# Editing an antibody Fv against ribosomal protein uL24

The target is large ribosomal subunit protein uL24 from Ruthia magnifica subsp. Calyptogena magnifica.

Target sequence: MKKIKLNDEVIIITGKNKDSTGAVIKVLDSKVLVEGLNLAKKHVRSNPNAGVTGGITEIEVPLAVSNVAIYNSATKKADRVGIRTNKDGIKERFFKSNNEVIV

Starting Fv, numbered sequentially along each chain: VH: EVTLKESGPALVKPTQTLTLTCTFSGFSVSADSGIFGWIRQPPGKALEWLANIYPKNKKNYNPSLKNRLTISKDTSKNQVVLTMTNMDPVDTATYYCARVRVRTLAVWGQGTMVTVSS VL: DIQMTQSPSSLSASVGDRVTITCLASEDIEEQLAWYQQKPGKAPKLLIYAADNLQSGVPSRFSGSGSGTDYTLTISSLQPEDFATYYCQQGFLYPWTFGGGTKVEIK

The predicted pose of the binder on its target:
């Protein structure tokens, strides 16, 4: 079970984006994309046959997973992920600081 | 629970500037977190995305609206504001604000109908 | 701009039917595809994000699938409360764009 998943709220713990929070939009092996953070410009080529209008857009550049932590909105702090079995026998993630479930 | 509510005038005359506000409950609007957007829907027609605002005051606008749009955060009032200049009858629509998450409009306000007519 | 072609534009079905709505993107959108339900006079409600992820609180009879340019929303057993218009939306490139909608009516 991965500790950081799609749709998690994470906080950046190092670098120029430190202390910013955002949703995980993609999980790679050792990296994540965090929505709206660590952006770079990308040229999109025109392709009239496929209906693609070219231009400049911004995309998230992958961040090392070691540079992010799960964000606990109740405590407003970075937290750690625990894994436990609930009463229905299903594995669930939880915030180690306050034992609340990470949904 | 995050909830959103749009407010602004129901009737606007052609050429006037529309200002809409979106007030959040259950979530704090800050400079360093949260992505918010505006969408409109003309009566009986499909949805049209207008603008997003990102952390660090970064913004994206629908280019079809030719620099008529301005989106901003007012963190002291927990609001997001949309301004649209040079209103025209074709801009008559229901305007929605939304919280953006994972490249989607995850939570929507109830919408506010704006009619543009003489 | 990425064009989203949604089909059918409308359909009628009976309670209990399996309903399928398709959405075609004009280019690869890398599964950055959402589905929304909109009932008359109401704001849209998110059903599916990232092509196949069910939003919290949405009934499990709704599911999403697809990749690249071809995406599908499925309602496995249509219920009376599913009478609505459904929209797809790509979030891959700006401007974000929506499909034209599919109106689902229950016979």
């Amino acid at each position: 079970m991965k500790k950081i998943k799609l749709n998690d709220e994470v906080i950046i713990i190092t670098g120029k984006n430190k202390d910013s929070t955002g949703a995980v939009i993609k999980v790679l092996d050792s990296k994540v994309l965090v929505e709206g953070l660590n952006l770079a410009k990308k040229h999109v080529r025109s392709n009239p046959n496929a209906g693609v209008t070219g231009g400049i857009t911004e995309i998230e550049v992958p961040l090392a997973v070691s540079n992010v932590a799960i964000y606990n909105s109740a405590t407003k702090k970075a937290d750690r992920v625990g894994i436990r079995t609930n009463k229905d026998g299903i594995k669930e993630r939880f915030f180690k600081s306050n034992n609340e479930v990470i949904v | 629970e995050v909830t959103l509510k749009e407010s602004g005038p129901a009737l606007v005359k052609p050429t006037q500037t529309l200002t809409l506000t979106c007030t959040f409950s259950g979530f704090s609007v800050s400079a360093d977190s949260g992505i918010f957007g505006w969408i409109r829907q003309p009566p009986g027609k499909a949805l049209e995305w207008l603008a997003n605002i990102y952390p660090k005051n970064k913004k994206n606008y629908n280019p079809s609206l030719k620099n008529r749009l301005t989106i901003s955060k007012d963190t002291s009032k927990n609001q997001v504001v949309l301004t649209m200049t040079n209103m025209d009858p074709v801009d008559t629509a229901t305007y929605y604000c939304a919280r953006v998450r994972v490249r989607t409009l995850a939570v929507w306000g109830q919408g506010t109908m704006v009619t543009v007519s003489s | 701009d990425i064009q989203m072609t949604q089909s059918p534009s409308s359909l009628s079905a009976s309670v209990g039917d399996r309903v399928t709505i398709t959405c075609l993107a004009s280019e690869d959108i890398e599964e950055q595809l959402a589905w929304y339900q909109q009932k008359p006079g109401k704001a849209p409600k998110l059903l599916i994000y990232a092509a196949d992820n069910l939003q919290s609180g949405v009934p499990s009879r709704f599911s999403g699938s697809g990749s690249g340019t071809d995406y599908t929303l499925t309602i496995s057993s249509l219920q009376p409360e599913d009478f609505a218009t459904y929209y797809c939306q790509q979030g891959f490139l700006y401007p974000w764009t929506f499909g034209g909608g599919t109106k689902v009516e229950i016979k």

All structures here are computed, and every binding outcome is inferred from them rather than measured.

## Design 1: lysine in place of VH Val100, leucine in place of VH Arg101

VH Val100 grazes target Glu35, while VH Arg101 hydrogen-bonds to target Asn7, salt-bridges Glu9 and rests against Ala23. Predicted binding by this variant trails far behind that of the parent sequence, the best design so far. No reliable pose emerges, and the edits' effects cannot be separated.

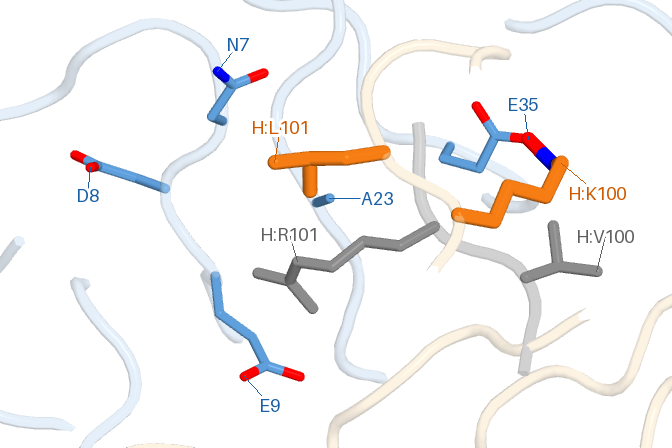
VH Lys100 and Leu101 near target Asn7, Glu9 and Glu35, with old side chains gray, new ones orange and target residues blue. These views use one predicted model apiece and draw its polar contacts as dashes; the description keeps to bonds found in a majority of the models.

## Design 2: glutamine in place of VH Ser33, histidine in place of VL Tyr49

VH Ser33 brushes target Thr21. VL Tyr49, a framework residue, lies against target Leu6 and hydrogen-bonds to Asn7. The model expects binding to fall. Glutamine makes only glancing contacts, and histidine loses Asn7, probably because it lacks tyrosine's reach.

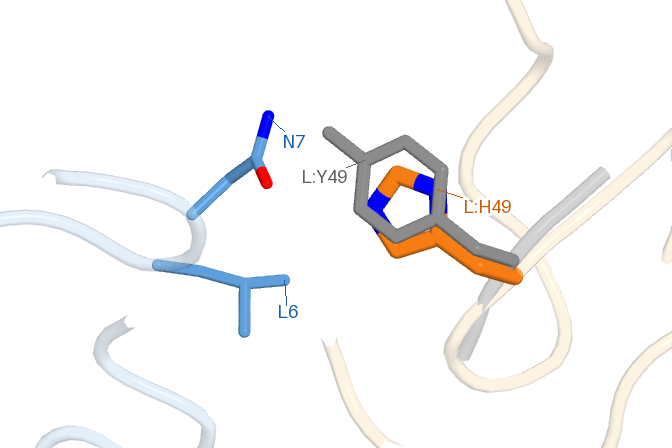
Histidine in place of VL Tyr49, beside target Leu6 and Asn7.

## Design 3: threonine in place of VH Asp32, tyrosine in place of VH Arg101

VH Asp32 skims target Ser20 and Thr21, and VH Arg101 holds target Asn7, Glu9 and Ala23. The prediction is unfavorable. Threonine hydrogen-bonds to target Thr21, and tyrosine keeps Ala23 and the Asn7 backbone bond. Losing the salt bridge and VL Tyr49's hydrogen bond may outweigh the gains.

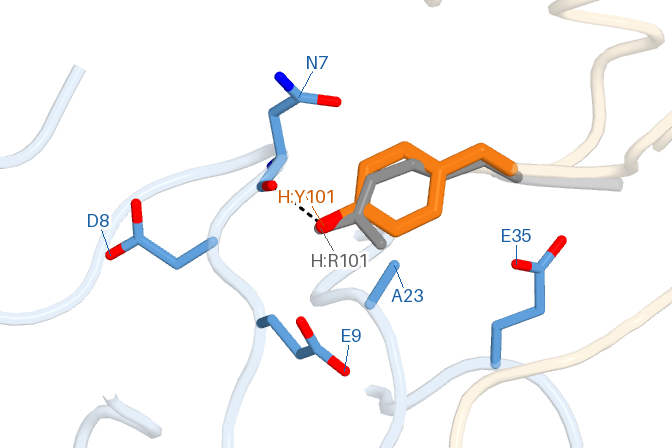
Tyrosine in place of VH Arg101, near target Asn7, Glu9 and Ala23.

## Design 4: asparagine in place of VH Arg101, histidine in place of VH Val102

Next to the arginine's contacts, VH Val102 sits against target Asn7 and Ile25, its backbone hydrogen-bonded to Glu35. Modelled binding falls far short of the parent's. Without a dependable pose, there are no contacts to explain it.

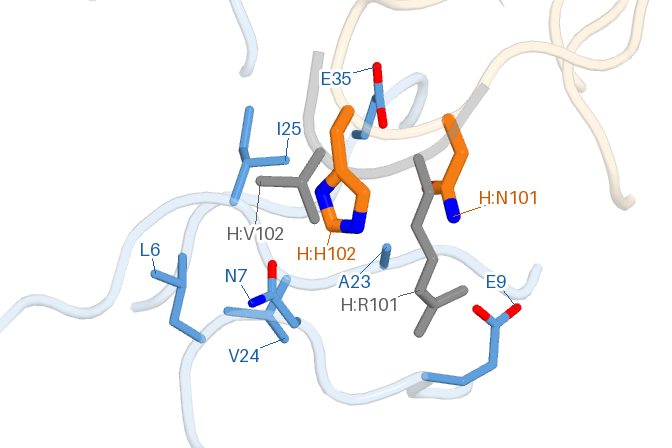
VH Asn101 and His102, with target Asn7, Glu9, Ile25 and Glu35.

## Design 5: leucine in place of VH Arg101

Only the arginine linking target Asn7, Glu9 and Ala23 changes here. The model expects binding to drop sharply. No convincing complex forms, so this edit alone could account for design 1. Leucine's side chain offers neither hydrogen bonds nor charge, which likely suits this polar patch poorly.

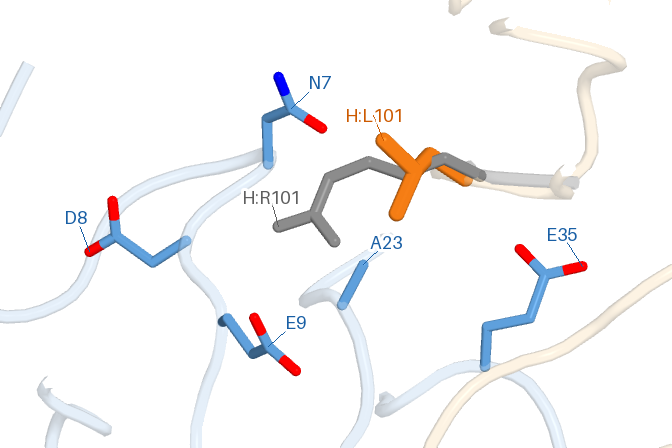
Leucine in place of VH Arg101, near target Asn7, Glu9 and Ala23.

## Design 6: tryptophan in place of VH Arg101, serine in place of VH Thr104

VH Arg101 bonds to target Asn7 and Glu9, whereas VH Thr104 has no lasting contact. The predicted effect is about neutral, and the parent sequence stays. Tryptophan hydrogen-bonds to target Asn7 and covers Glu9 and Ala23, while VH Ser33 gains a bond to target Glu9. This suggests that a large hydrogen-bond donor can compensate for the missing salt bridge.

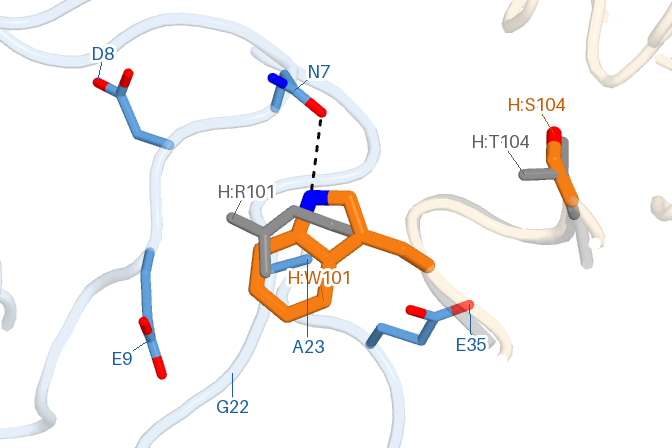
VH Trp101 and Ser104, with target Asn7, Glu9 and Ala23.

## Design 7: tyrosine in place of VL Gln32

VL Gln32 only just reaches target Ile25. Predicted binding surpasses the parent's, so this becomes the parent sequence. Tyrosine settles against target Ile25 and Lys26, its ring probably giving their hydrocarbon portions a broader surface than glutamine does.

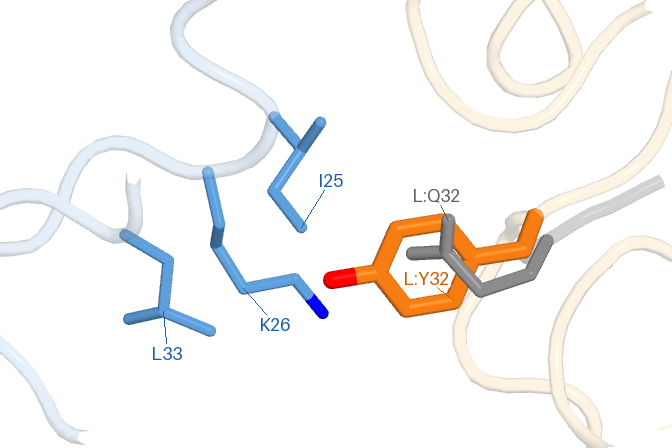
Tyrosine in place of VL Gln32, beside target Ile25 and Lys26.

## Design 8: proline in place of both VH Ser30 and VL Tyr94

Neither old residue touches the target consistently. The model expects binding to rise, and both edits carry forward. VH Pro30 grazes target Thr21 and Tyr71, and VL Pro94 grazes target Thr57 and Ile59. VH Val29 now meets target Glu9 and Tyr71, and VH Ser33 hydrogen-bonds to target Thr21, although some other contacts lapse. Proline restricts the backbone, so either edit may act through loop shape.

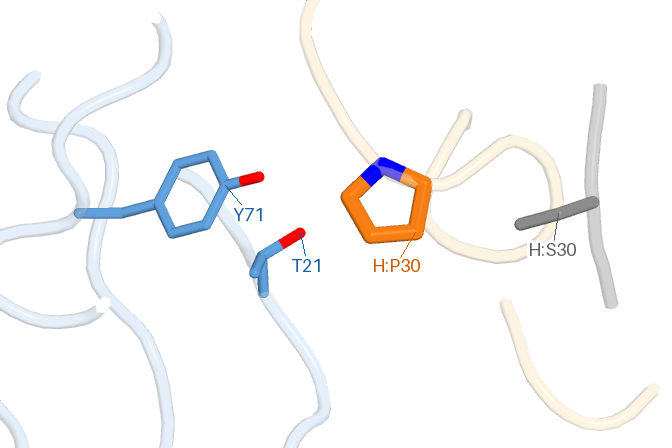
Proline in place of VH Ser30 near target Thr21 and Tyr71, with the old binder overlaid on the new pose.

## Design 9: threonine in place of VH Arg101

The arginine still engages target Asn7, Glu9 and Ala23. The prediction is strongly unfavorable. Threonine merely brushes target Asn7, Ala23 and Glu35. It can donate a hydrogen bond but seems too short to deliver one here.

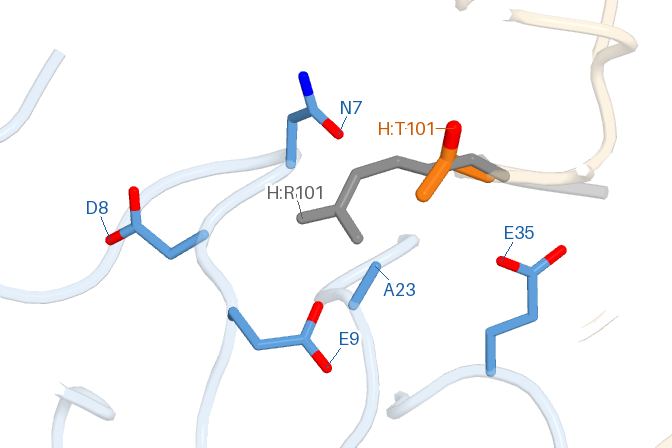
Threonine in place of VH Arg101, near target Asn7, Ala23 and Glu35.

## Design 10: methionine in place of VL Tyr32, tyrosine in place of VL Pro94

VL Tyr32 lies on target Ile25 and hydrogen-bonds to its backbone, while VL Pro94 skims target Thr57 and Ile59. Computed binding trails the parent's. Methionine scarcely meets target Ile25, and the restored tyrosine finds no steady partner. Losing the ring at VL 32 plausibly hurts, though removing the proline may contribute.

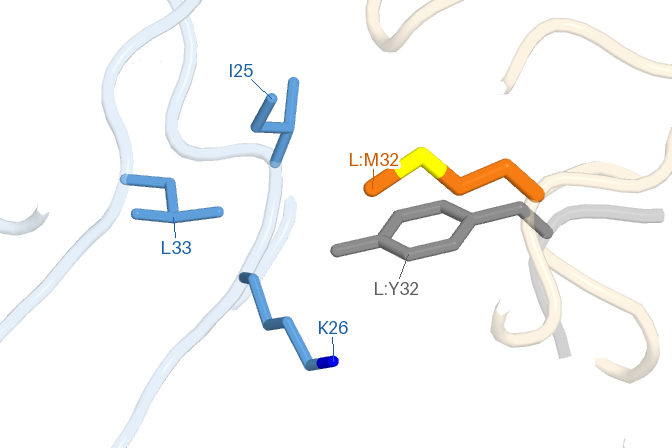
Methionine in place of VL Tyr32, beside target Ile25 and Lys26.

## Design 11: asparagine in place of VH Val100, alanine in place of VL Tyr49

VH Val100 lightly touches target Glu35, and VL Tyr49 presses against target Asn7 and hydrogen-bonds to it. The model expects weaker binding. Neither replacement keeps a contact, and VH Arg101 loses one bond to target Asn7. As in design 2, a looser hold on that asparagine is a likely cause.

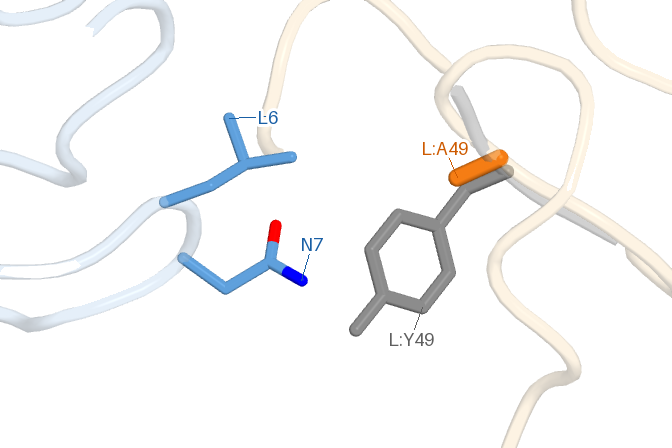
Alanine in place of VL Tyr49, with target Leu6 and Asn7.

## Design 12: phenylalanine in place of VH Val102, arginine in place of VL Tyr32

VH Val102 nestles against target Leu6, Asn7 and Ile25, sharing the last with VL Tyr32. The pair is predicted to be unfavorable. Arginine preserves tyrosine's contacts, but phenylalanine trades target Leu6 and Ile25 for Ala23. VH Arg101 loses target Ala23 and both Asn7 bonds, suggesting that the new ring crowds it.

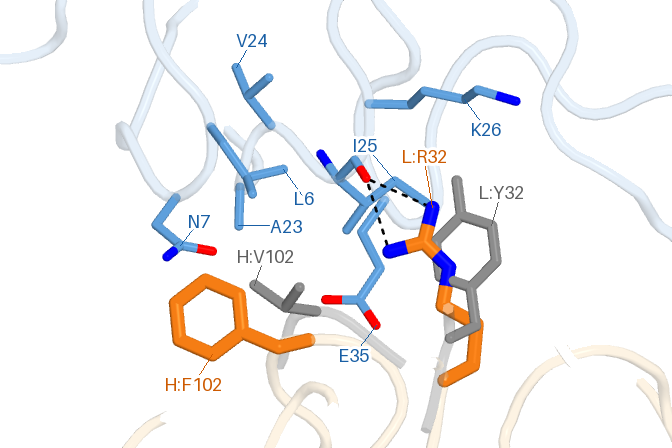
VH Phe102 and VL Arg32, with target Asn7, Ala23 and Ile25.

## Design 13: leucine in place of VH Val102

The valine touches target Leu6, Asn7 and Ile25 and bonds to Glu35 through its backbone. Modelled binding resembles the parent's, so valine stays. Leucine keeps all of these except target Leu6, so a slightly larger aliphatic side chain appears tolerable.

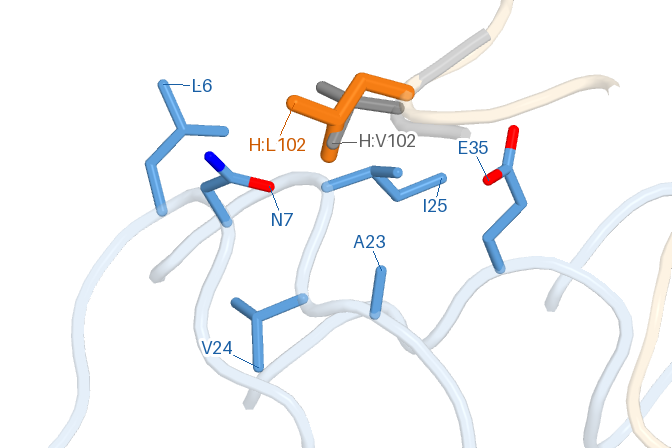
Leucine in place of VH Val102, near target Leu6, Asn7 and Ile25.

## Design 14: leucine in place of both VH Gly34 and VH Tyr54

VH Gly34 has no regular contact, while VH Tyr54 rests on target Gly36 and Leu39. The model expects binding to rise, and both edits join the parent sequence. VH Leu34 stays off the target and VH Leu54 only grazes tyrosine's former partners, so their own contacts don't explain the gain. It may be indirect: despite losses elsewhere, VH Ser33 bonds to target Thr21's backbone, VH Lys58 salt-bridges target Glu58, and VL Tyr32 regains target Lys26.

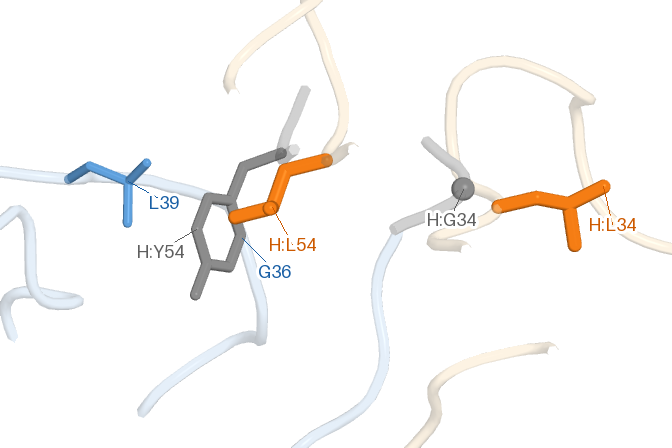
VH Leu34 and Leu54, with target Gly36 and Leu39.

## Design 15: leucine in place of both VH Ile35 and VH Arg103

VH Ile35 leans on target Glu35. VH Arg103 touches target Ile25, salt-bridges Glu60 and uses its backbone to bond to Glu35. The computed effect is unfavorable. Packing and the backbone bond survive, making the lost salt bridge the likeliest cause, though neither edit is tested alone.

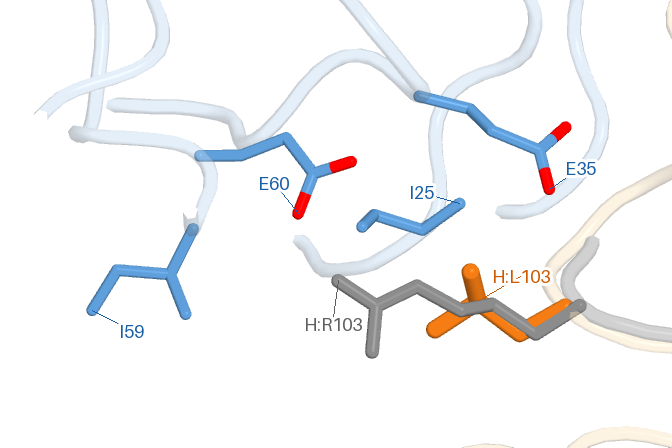
Leucine in place of VH Arg103, near target Ile25, Glu35 and Glu60.

## Design 16: isoleucine in place of VH Pro55, tryptophan in place of VL Ala50

VH Pro55 sits on target Leu37, and VL Ala50 brushes target Leu6. Predicted binding lags far behind the parent's. Isoleucine meets target Gly36 and Leu37, and tryptophan covers Leu6 and Ile25, but VL Tyr32 loses target Ile25 and Lys26. The bulky indole may displace that tyrosine, and removing proline could also alter its loop.

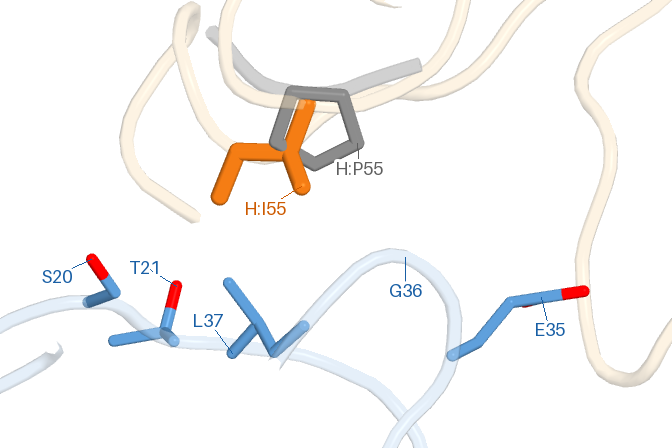
Isoleucine in place of VH Pro55, beside target Gly36 and Leu37.

## Design 17: threonine in place of VH Ile35

The isoleucine lies against target Glu35. The model expects binding to fall. Threonine makes no lasting contact, and VH Lys58 loses its salt bridge to target Glu58. The smaller side chain probably cannot fill the space that isoleucine or leucine occupies.

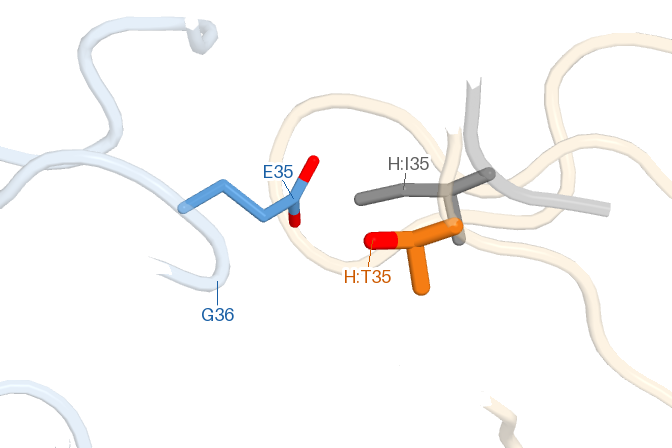
Threonine in place of VH Ile35, with target Glu35 and Gly36.

## What this target wants from a binder

Design 14 is the overall best, with predicted binding far better than the start's. It carries VH Pro30, Leu34 and Leu54, plus VL Tyr32 and Pro94.

Final sequence: VH: EVTLKESGPALVKPTQTLTLTCTFSGFSVPADSLIFGWIRQPPGKALEWLANILPKNKKNYNPSLKNRLTISKDTSKNQVVLTMTNMDPVDTATYYCARVRVRTLAVWGQGTMVTVSS VL: DIQMTQSPSSLSASVGDRVTITCLASEDIEEYLAWYQQKPGKAPKLLIYAADNLQSGVPSRFSGSGSGTDYTLTISSLQPEDFATYYCQQGFLPPWTFGGGTKVEIK

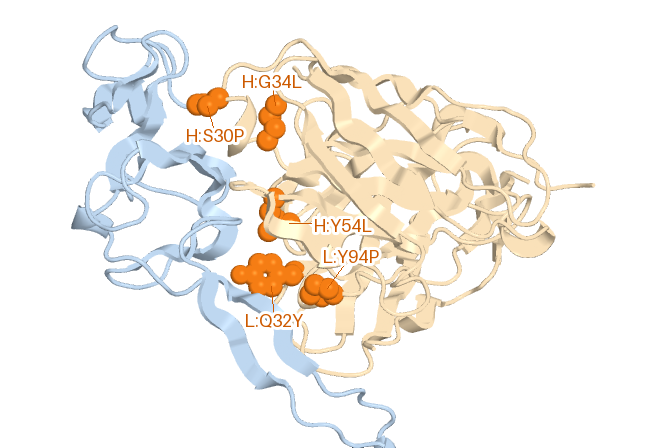
The final complex, with the target pale blue, the binder pale orange and side chains that differ from the start as orange spheres.

The predictions favor an interface centered on CDR-H3. VH 101 needs a long hydrogen-bond donor reaching target Asn7: arginine also pairs with Glu9, and tryptophan looks comparable in its one paired test. VH 102 suits valine or leucine against target Ile25, and VH 103 appears to prefer a positive charge facing target Glu60.

Around that center, the model favors tyrosine at VL 32 for target Ile25 and Lys26, tyrosine at VL 49 for target Leu6 and Asn7, and isoleucine at VH 35 for target Glu35. The added prolines and leucines are supported only as pairs and may work by shaping the loops.

The predictions argue most clearly against short or purely aliphatic side chains at VH 101. They also suggest avoiding smaller residues at VH 35 or VL 49, and bulky rings at VH 102 or VL 50, where new contacts seem to come at a neighbor's expense.